Student: The target is a bacterial acyltransferase: MKNIGYFGAKLLYKLKSNDKEVISRYFRSSGMKIGGGCNICCNIMTSEPYLISIGDNVTIAGNVTFVTHDNSISKIDTRYANLFGYVEIGNNCFLGQNVTVLYGVTLANNIIVASGSVVCNSFNEENIIIGGNPAKKIGNWNSLEVKGKCYAMKKREAFEAAENKEYRKFIKRKKM

The starting minibinder is: SLSLDDIKSITDEQLMELSAAVARMARNDGDVDEALFRDLKAILDFVKEVRRNPGDKKKTEELFRRLIRGR

Folding the sequences together gives this model.
């Protein structure tokens, strides 16, 4: 097993023209199951990487935490050590910045998790948006598309906007 | 993409961590991905060379070009 560290993996990623597969290969070498086409933007640290399964085309934004064990049970009775659970993320999911996913959670395909959420339960329904602490269904993909489509940039448009620092489409949050 | 600024921003602690990782890979007989080891060692050797000879900017840029071209 190669132990290059996350910093070494990030350097190699940059050397390889920001090849996201380099990051996925790094986490697979630690014991995680990870499908193709993923974009993992943070260091996932766990003592039990083999409890984590991530499908294809998953984006994990910054500061996402996967909780694979829980020692709190030992406070009830010192004979207990830990609760453990798999964390299973389906295909084509998006985990927003600062999301926490608890042990034993399975997310189906096509789930968007809003930034800052704590996912305490499994979700079988596809094409939904979940959020909050504890996370609950807060919408569906169709309603996000309807709200967002006039503001969404295509890939080339977004790249050019960033290069030129000229953005013509901005979403605004409604006043409360 | 890797830049010279990325190399120059490497801390002494990060360099020690990278050196330790490369040394562990060199000792691991059965599981070494040779391409991976070669690439990381090339980065490490370049960083060390830049730190030994900080005043030769032309040489640094030439070595950097060779590093990224070889990948």
């Amino acid at each position: 097993m190669k132990n290059i560290g996350y910093f070494g993996a990030k350097l190699l990623y940059k050397l390889k023209s920001n090849d996201k597969e380099v990051i996925s290969r790094y986490f697979r070498s630690s014991g995680m199951k990870i499908g193709g086409g993923c974009n993992i933007c943070c260091n996932i640290m766990t003592s039990e990487p083999y409890l984590i399964s991530i499908g294809d085309n998953v984006t994990i934004a910054g500061n996402v935490t996967f909780v694979t064990h829980d020692n709190s049970i030992s406070k009830i009775d010192t004979r207990y050590a830990n609760l453990f659970g798999y964390v299973e993320i389906g295909n084509n999911c998006f985990l927003g910045q600062n999301v926490t996913v608890l042990y034993g959670v399975t997310l189906a395909n096509n789930i968007i998790v809003a930034s800052g959420s704590v996912v305490c339960n499994s979700f079988n329904e596809e094409n939904i948006i979940i959020g909050g602490n504890p996370a609950k269904k807060i919408g569906n993909w169709n309603s996000l598309e309807v709200k967002g489509k006039c503001y969404a940039m295509k890939k080339r448009e977004a790249f050019e906007a960033a290069e030129n620092k000229e953005y013509r489409k901005f979403i605004k949050r409604k006043k409360m | 993409s890797l830049s010279l600024d990325d190399i120059k921003s490497i801390t002494d602690e990060q360099l020690m961590e990278l050196s330790a990782a490369v040394a562990r890979m060199a000792r691991n007989d059965g599981d070494v991905d040779e391409a991976l080891f070669r690439d990381l060692k090339a980065i490490l050797d370049f960083v060390k060379e830049v730190r030994r000879n900080p005043g030769d900017k032309k040489k640094t840029e030439e070595l950097f070009r060779r590093l990224i071209r070889g990948r």

Tutor: All structures here are computed, and every effect on binding is judged from those models rather than measured.

Student: What happens with I to V at position 10, L to M at position 40 and K to E at position 57?

Tutor: This design is predicted to bind better and becomes the parent. In the third helix, M40 keeps contact with target G8 and L12, trading I4 for A9. The smaller V10, in a loop, still meets target F7 but loses L11, and position 57 makes no lasting contact. The binder also shifts, bringing its L2 against target L11 and its L36 against R25, while giving up hydrogen bonds to N18 and N3. No single replacement can take the credit.

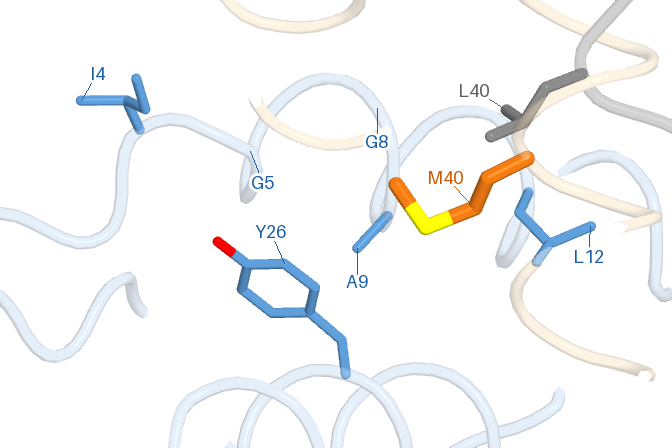
L to M at binder position 40 near target G8, A9 and L12, with the old side chain gray, the new one orange and target residues blue. Each close-up shows one of several predicted models, with close polar atoms joined by dashes; only those that persist from model to model count as bonds in the text.

Student: And E to D at position 17?

Tutor: Predicted binding is essentially unchanged, so the parent stays. In the second helix, E17 only grazes target I4 and G5, whereas the shorter D17 settles against I4. Binder R24 also reaches target S29 and S30, but these contacts bring no clear benefit.

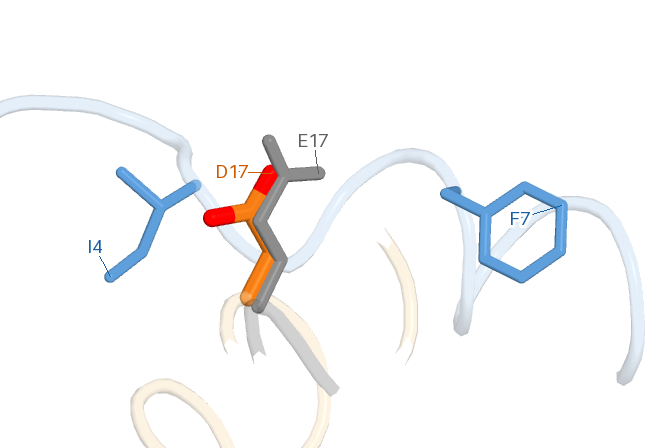
E to D at binder position 17, with target I4 and F7.

Student: What about L to V at position 2, E to R at position 17 and A to S at position 20?

Tutor: By the model, this design is far less likely to bind, and it has no reliable placement on the target. In the parent, L2 lies against target L11, K14 and L15 and forms a backbone hydrogen bond with K14, while positions 17 and 20 hardly engage. That makes position 2 a suspect, though the replacements are not separated here.

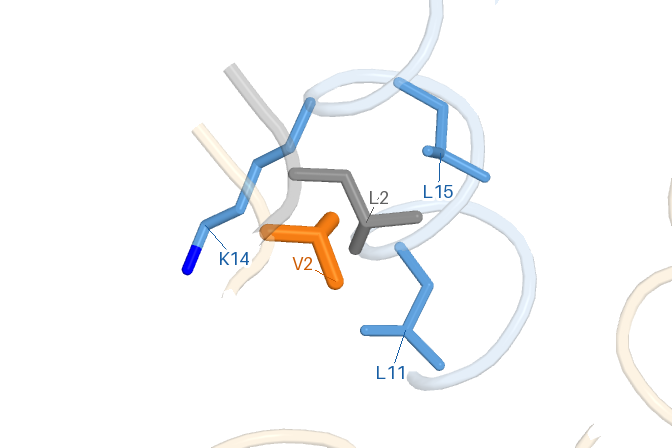
L to V at binder position 2, with target L11, K14 and L15.

Student: How about S to Q at position 1, D to W at position 6 and L to T at position 36?

Tutor: The modelled interaction gets much weaker. Q1 makes a backbone hydrogen bond to target N18, and W6, in the first helix, spreads over F7, L11 and K14, but cannot make the salt bridge D6 had with K14. T36 touches target L12 instead of R25. As the binder shifts, its L2 leaves target L11 and L15, and its D33 loses a salt bridge with R25. The new contacts apparently fail to offset those losses.

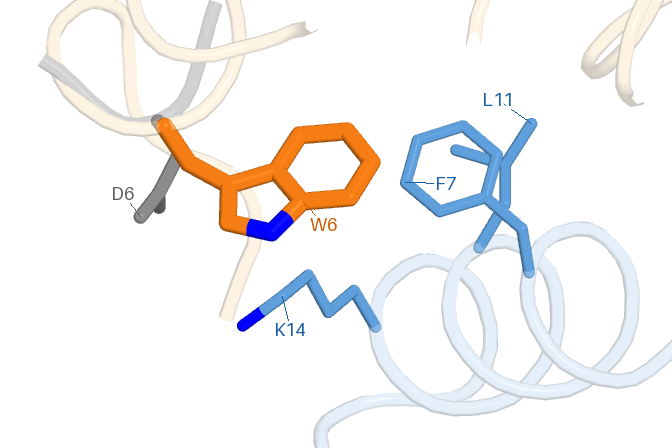
D to W at binder position 6 near target F7, L11 and K14, with the old binder overlaid on the new pose.

Student: Suppose we take L to M at position 2, D to E at position 12 and E to D at position 61?

Tutor: Binding is predicted to be far worse. M2 reaches the same target residues as leucine, L11, K14 and L15, but the backbone hydrogen bond with K14 disappears. Binder positions 12 and 61 stay clear of the target, which points toward position 2, although indirect effects remain possible.

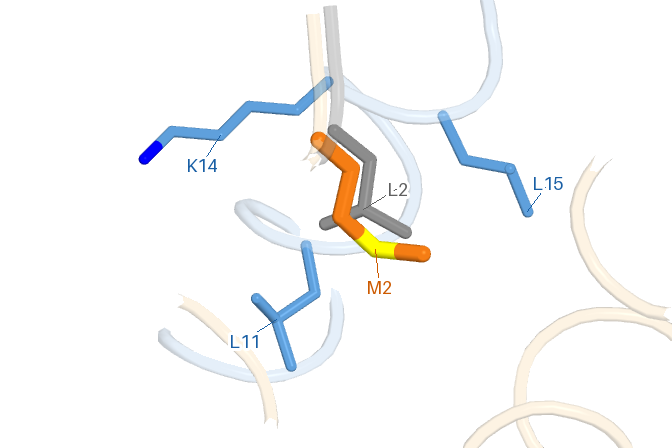
L to M at binder position 2, with target L11, K14 and L15.

Student: And L to M at position 2 with E to R at position 17 and A to F at position 20?

Tutor: The model again makes binding far less likely. This time M2 keeps both its neighbours and the hydrogen bond, so losing that bond cannot explain both methionine designs. R17 only brushes target I4, and F20 gains a firmer contact there. The contacts do not account for the drop.

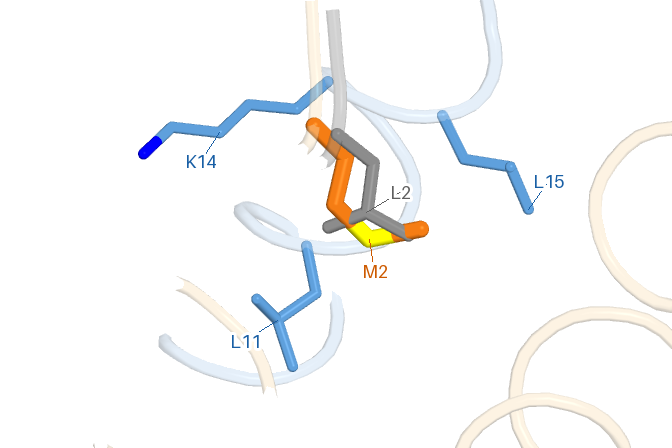
L to M at binder position 2, beside target L11, K14 and L15.

Student: What comes of E to D at position 17, L to F at position 18 and L to F at position 36?

Tutor: The modelled interaction gets stronger, making this the parent. D17 rests against target I4. F18 covers target G8, which leucine scarcely reached; glycine has no side chain and leaves room for a ring. Where L36 met target R25, F36 also contacts L12, V22 and Y26, a largely nonpolar patch suited to an aromatic group. Since D17 alone made little difference, the phenylalanines probably contribute, in unknown shares.

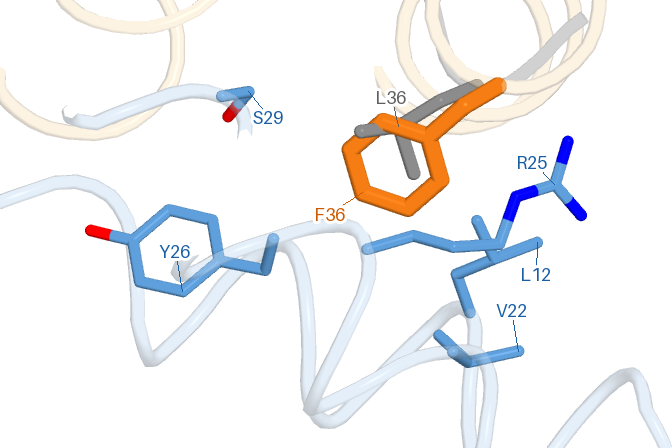
L to F at binder position 36, with target L12, V22, R25, Y26 and S29.

Student: What does L to V at position 2 do alone?

Tutor: It makes the design much less likely to bind, by the model. V2 retains target L11 and K14 but loses L15 and the backbone hydrogen bond, and binder D6 loses its salt bridge with K14. New contacts from binder I7 and A21 do not compensate. Valine is probably too short to hold this end of the binder in place.

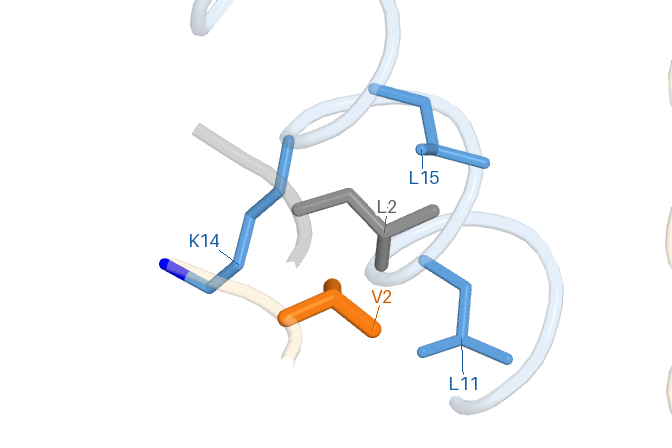
L to V at binder position 2, beside target L11, K14 and L15.

Student: And D to E at position 6?

Tutor: The prediction hardly moves, and the parent stays. E6 preserves the salt bridge with target K14 and also lies along that lysine. Either acid appears able to reach its positive charge.

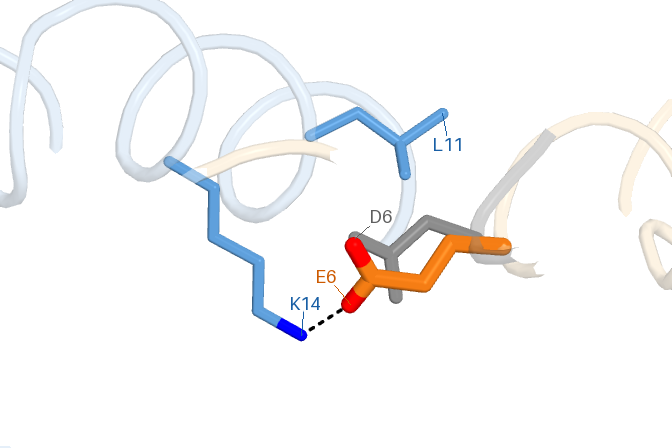
D to E at binder position 6, with target L11 and K14.

Student: What about D to L at position 17, F to W at position 36 and L to I at position 67?

Tutor: This design is predicted to bind far worse, and the model cannot place it with confidence. The parent's D17 touches target I4, its F36 fills the patch around L12 and Y26, and its L67, in the fourth helix, meets L15. Tryptophan may be too bulky, but any of these replacements could be responsible.

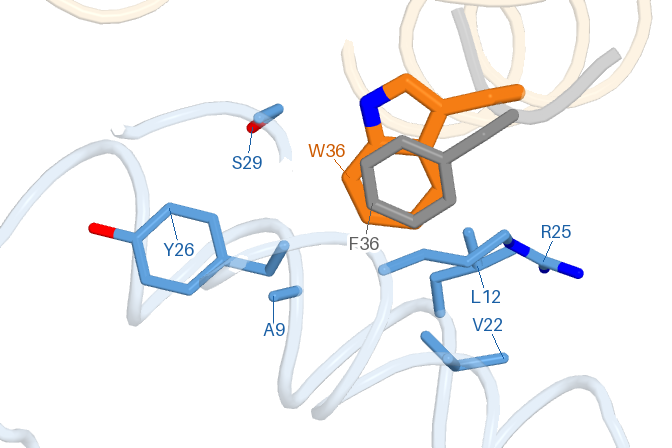
F to W at binder position 36, with target L12, V22, R25 and Y26 among the residues drawn.

Student: How about D to E at position 6, T to N at position 60 and I to K at position 68?

Tutor: Binding becomes more likely, by the model, and this design is the new parent. E6 keeps the salt bridge with target K14, and position 60 has no lasting contact. K68 lies against target L15, which isoleucine only skimmed; lysine's long hydrocarbon stem can cover a nonpolar group while its charge stays in water. E6 alone changed little, so K68 is a plausible but unproven contributor.

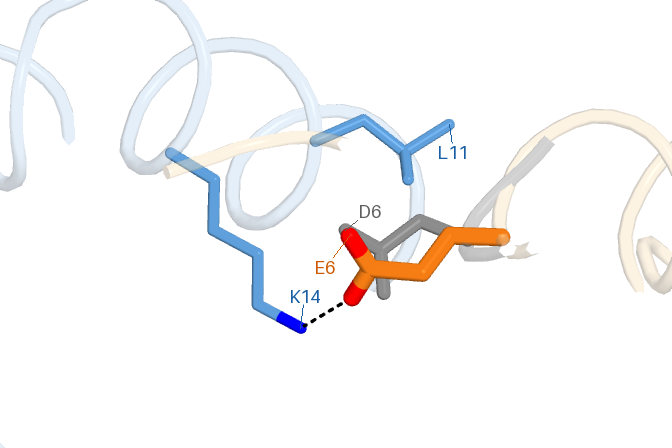
D to E at binder position 6, beside target L11 and K14.

Student: And F to E at position 36?

Tutor: The modelled interaction becomes far weaker, with no dependable arrangement of the complex. Glutamate might seem a partner for target R25, but the ring it replaces also covers L12, V22 and Y26. Removing that cover and placing a charge beside nonpolar groups is the likely cost.

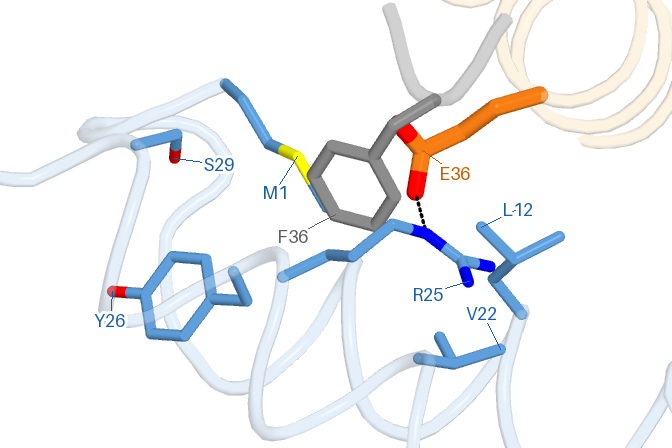
F to E at binder position 36, with target L12, V22, R25 and Y26 among the residues drawn.

Student: What follows from L to M at position 2, D to E at position 17 and R to Q at position 24?

Tutor: Predicted binding is worse. M2 holds target L11 and L15 but loses K14, while binder I7 gains L11. E17 still meets target I4, and Q24 gives up arginine's faint contact with M1 and I4. Every design carrying M2 so far falls behind its parent, though always alongside other replacements.

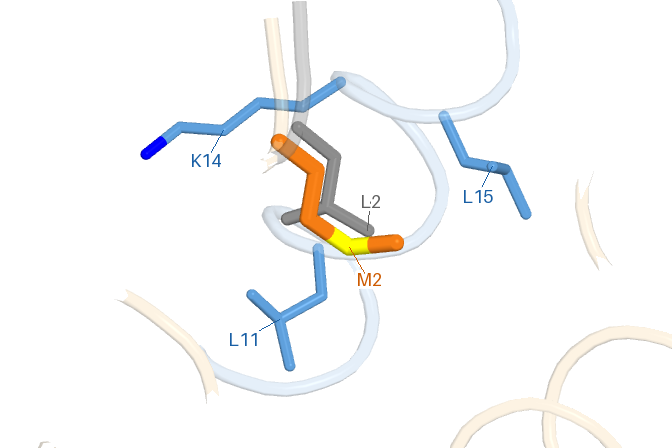
L to M at binder position 2, near target L11, K14 and L15.

Student: And R to F at position 24?

Tutor: The design is about as likely to bind as the parent, by the model, so the parent stays. F24 leans on target M1, which arginine only grazed. That residue is at the tip of the target chain and may be too mobile to offer much.

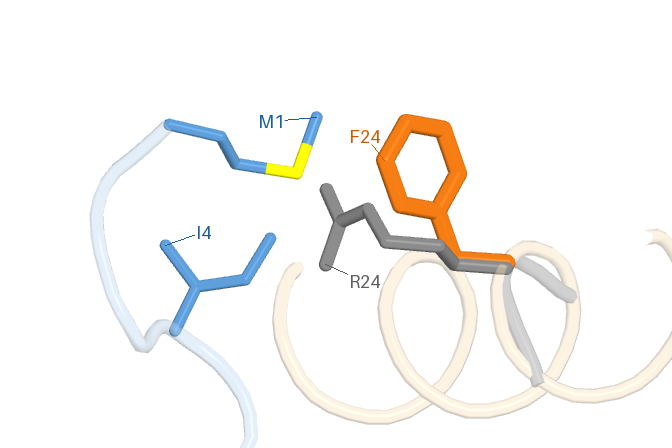
R to F at binder position 24, with target M1 and I4.

Student: What about I to L at position 43?

Tutor: It is predicted to bind better and is carried forward. In the third helix, L43 keeps target L11 and L12 but loses L15. Elsewhere, binder D17 gains a hydrogen bond to the backbone of target G5, and binder A21 and R24 settle against I4. Leucine branches farther from the backbone than isoleucine, which may let the helices seat more comfortably.

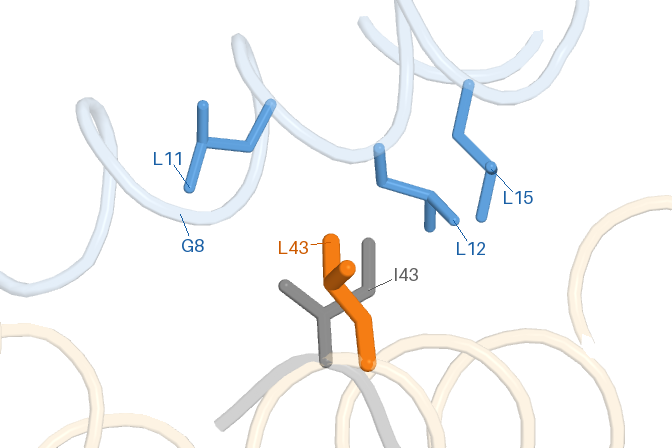
I to L at binder position 43, with target G8, L11, L12 and L15.

Student: Which design is best overall?

Tutor: That last one, which has a confidently modelled interface and is predicted to bind far better than the start: SLSLDEIKSVTDEQLMDFSAAVARMARNDGDVDEAFFRDMKALLDFVKEVRRNPGDEKKNEELFRRLKRGR

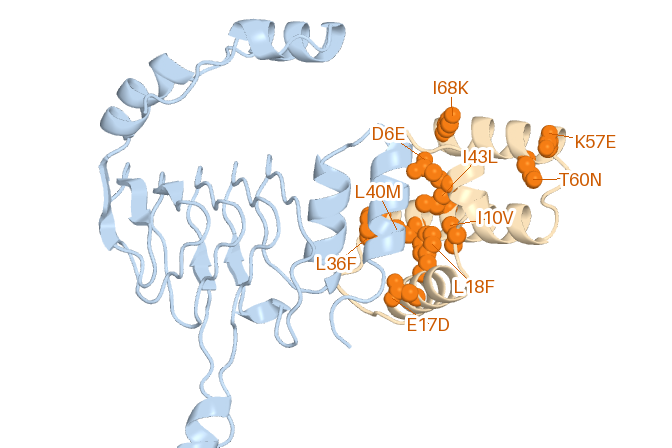
The whole final complex, with the target pale blue, the binder pale orange and side chains that differ from the start as orange spheres.

Student: So what does this target want from a binder?

Tutor: The predictions favor nonpolar cover along the target's stretch from I4 to L15. Binder L2 and L67 meet L15, V10 and Q14 meet F7, F18 and M40 cover G8, and L43 rests on L11 and L12. Phenylalanine at position 36 extends that cover to target R25 and Y26, while binder D17, A21 and R24 gather around I4.

Acidic side chains suit the surrounding positive charges: binder position 6, as D or E, pairs with target K14, D33 with R25, and D39 with K16.

The models favor leucine at positions 2 and 43, and argue most clearly against valine at position 2 and glutamate at position 36. Methionine at position 2 and tryptophan at position 6 or 36 also look unpromising, though they appear only in combinations. An added contact alone, as with F24, need not improve predicted binding.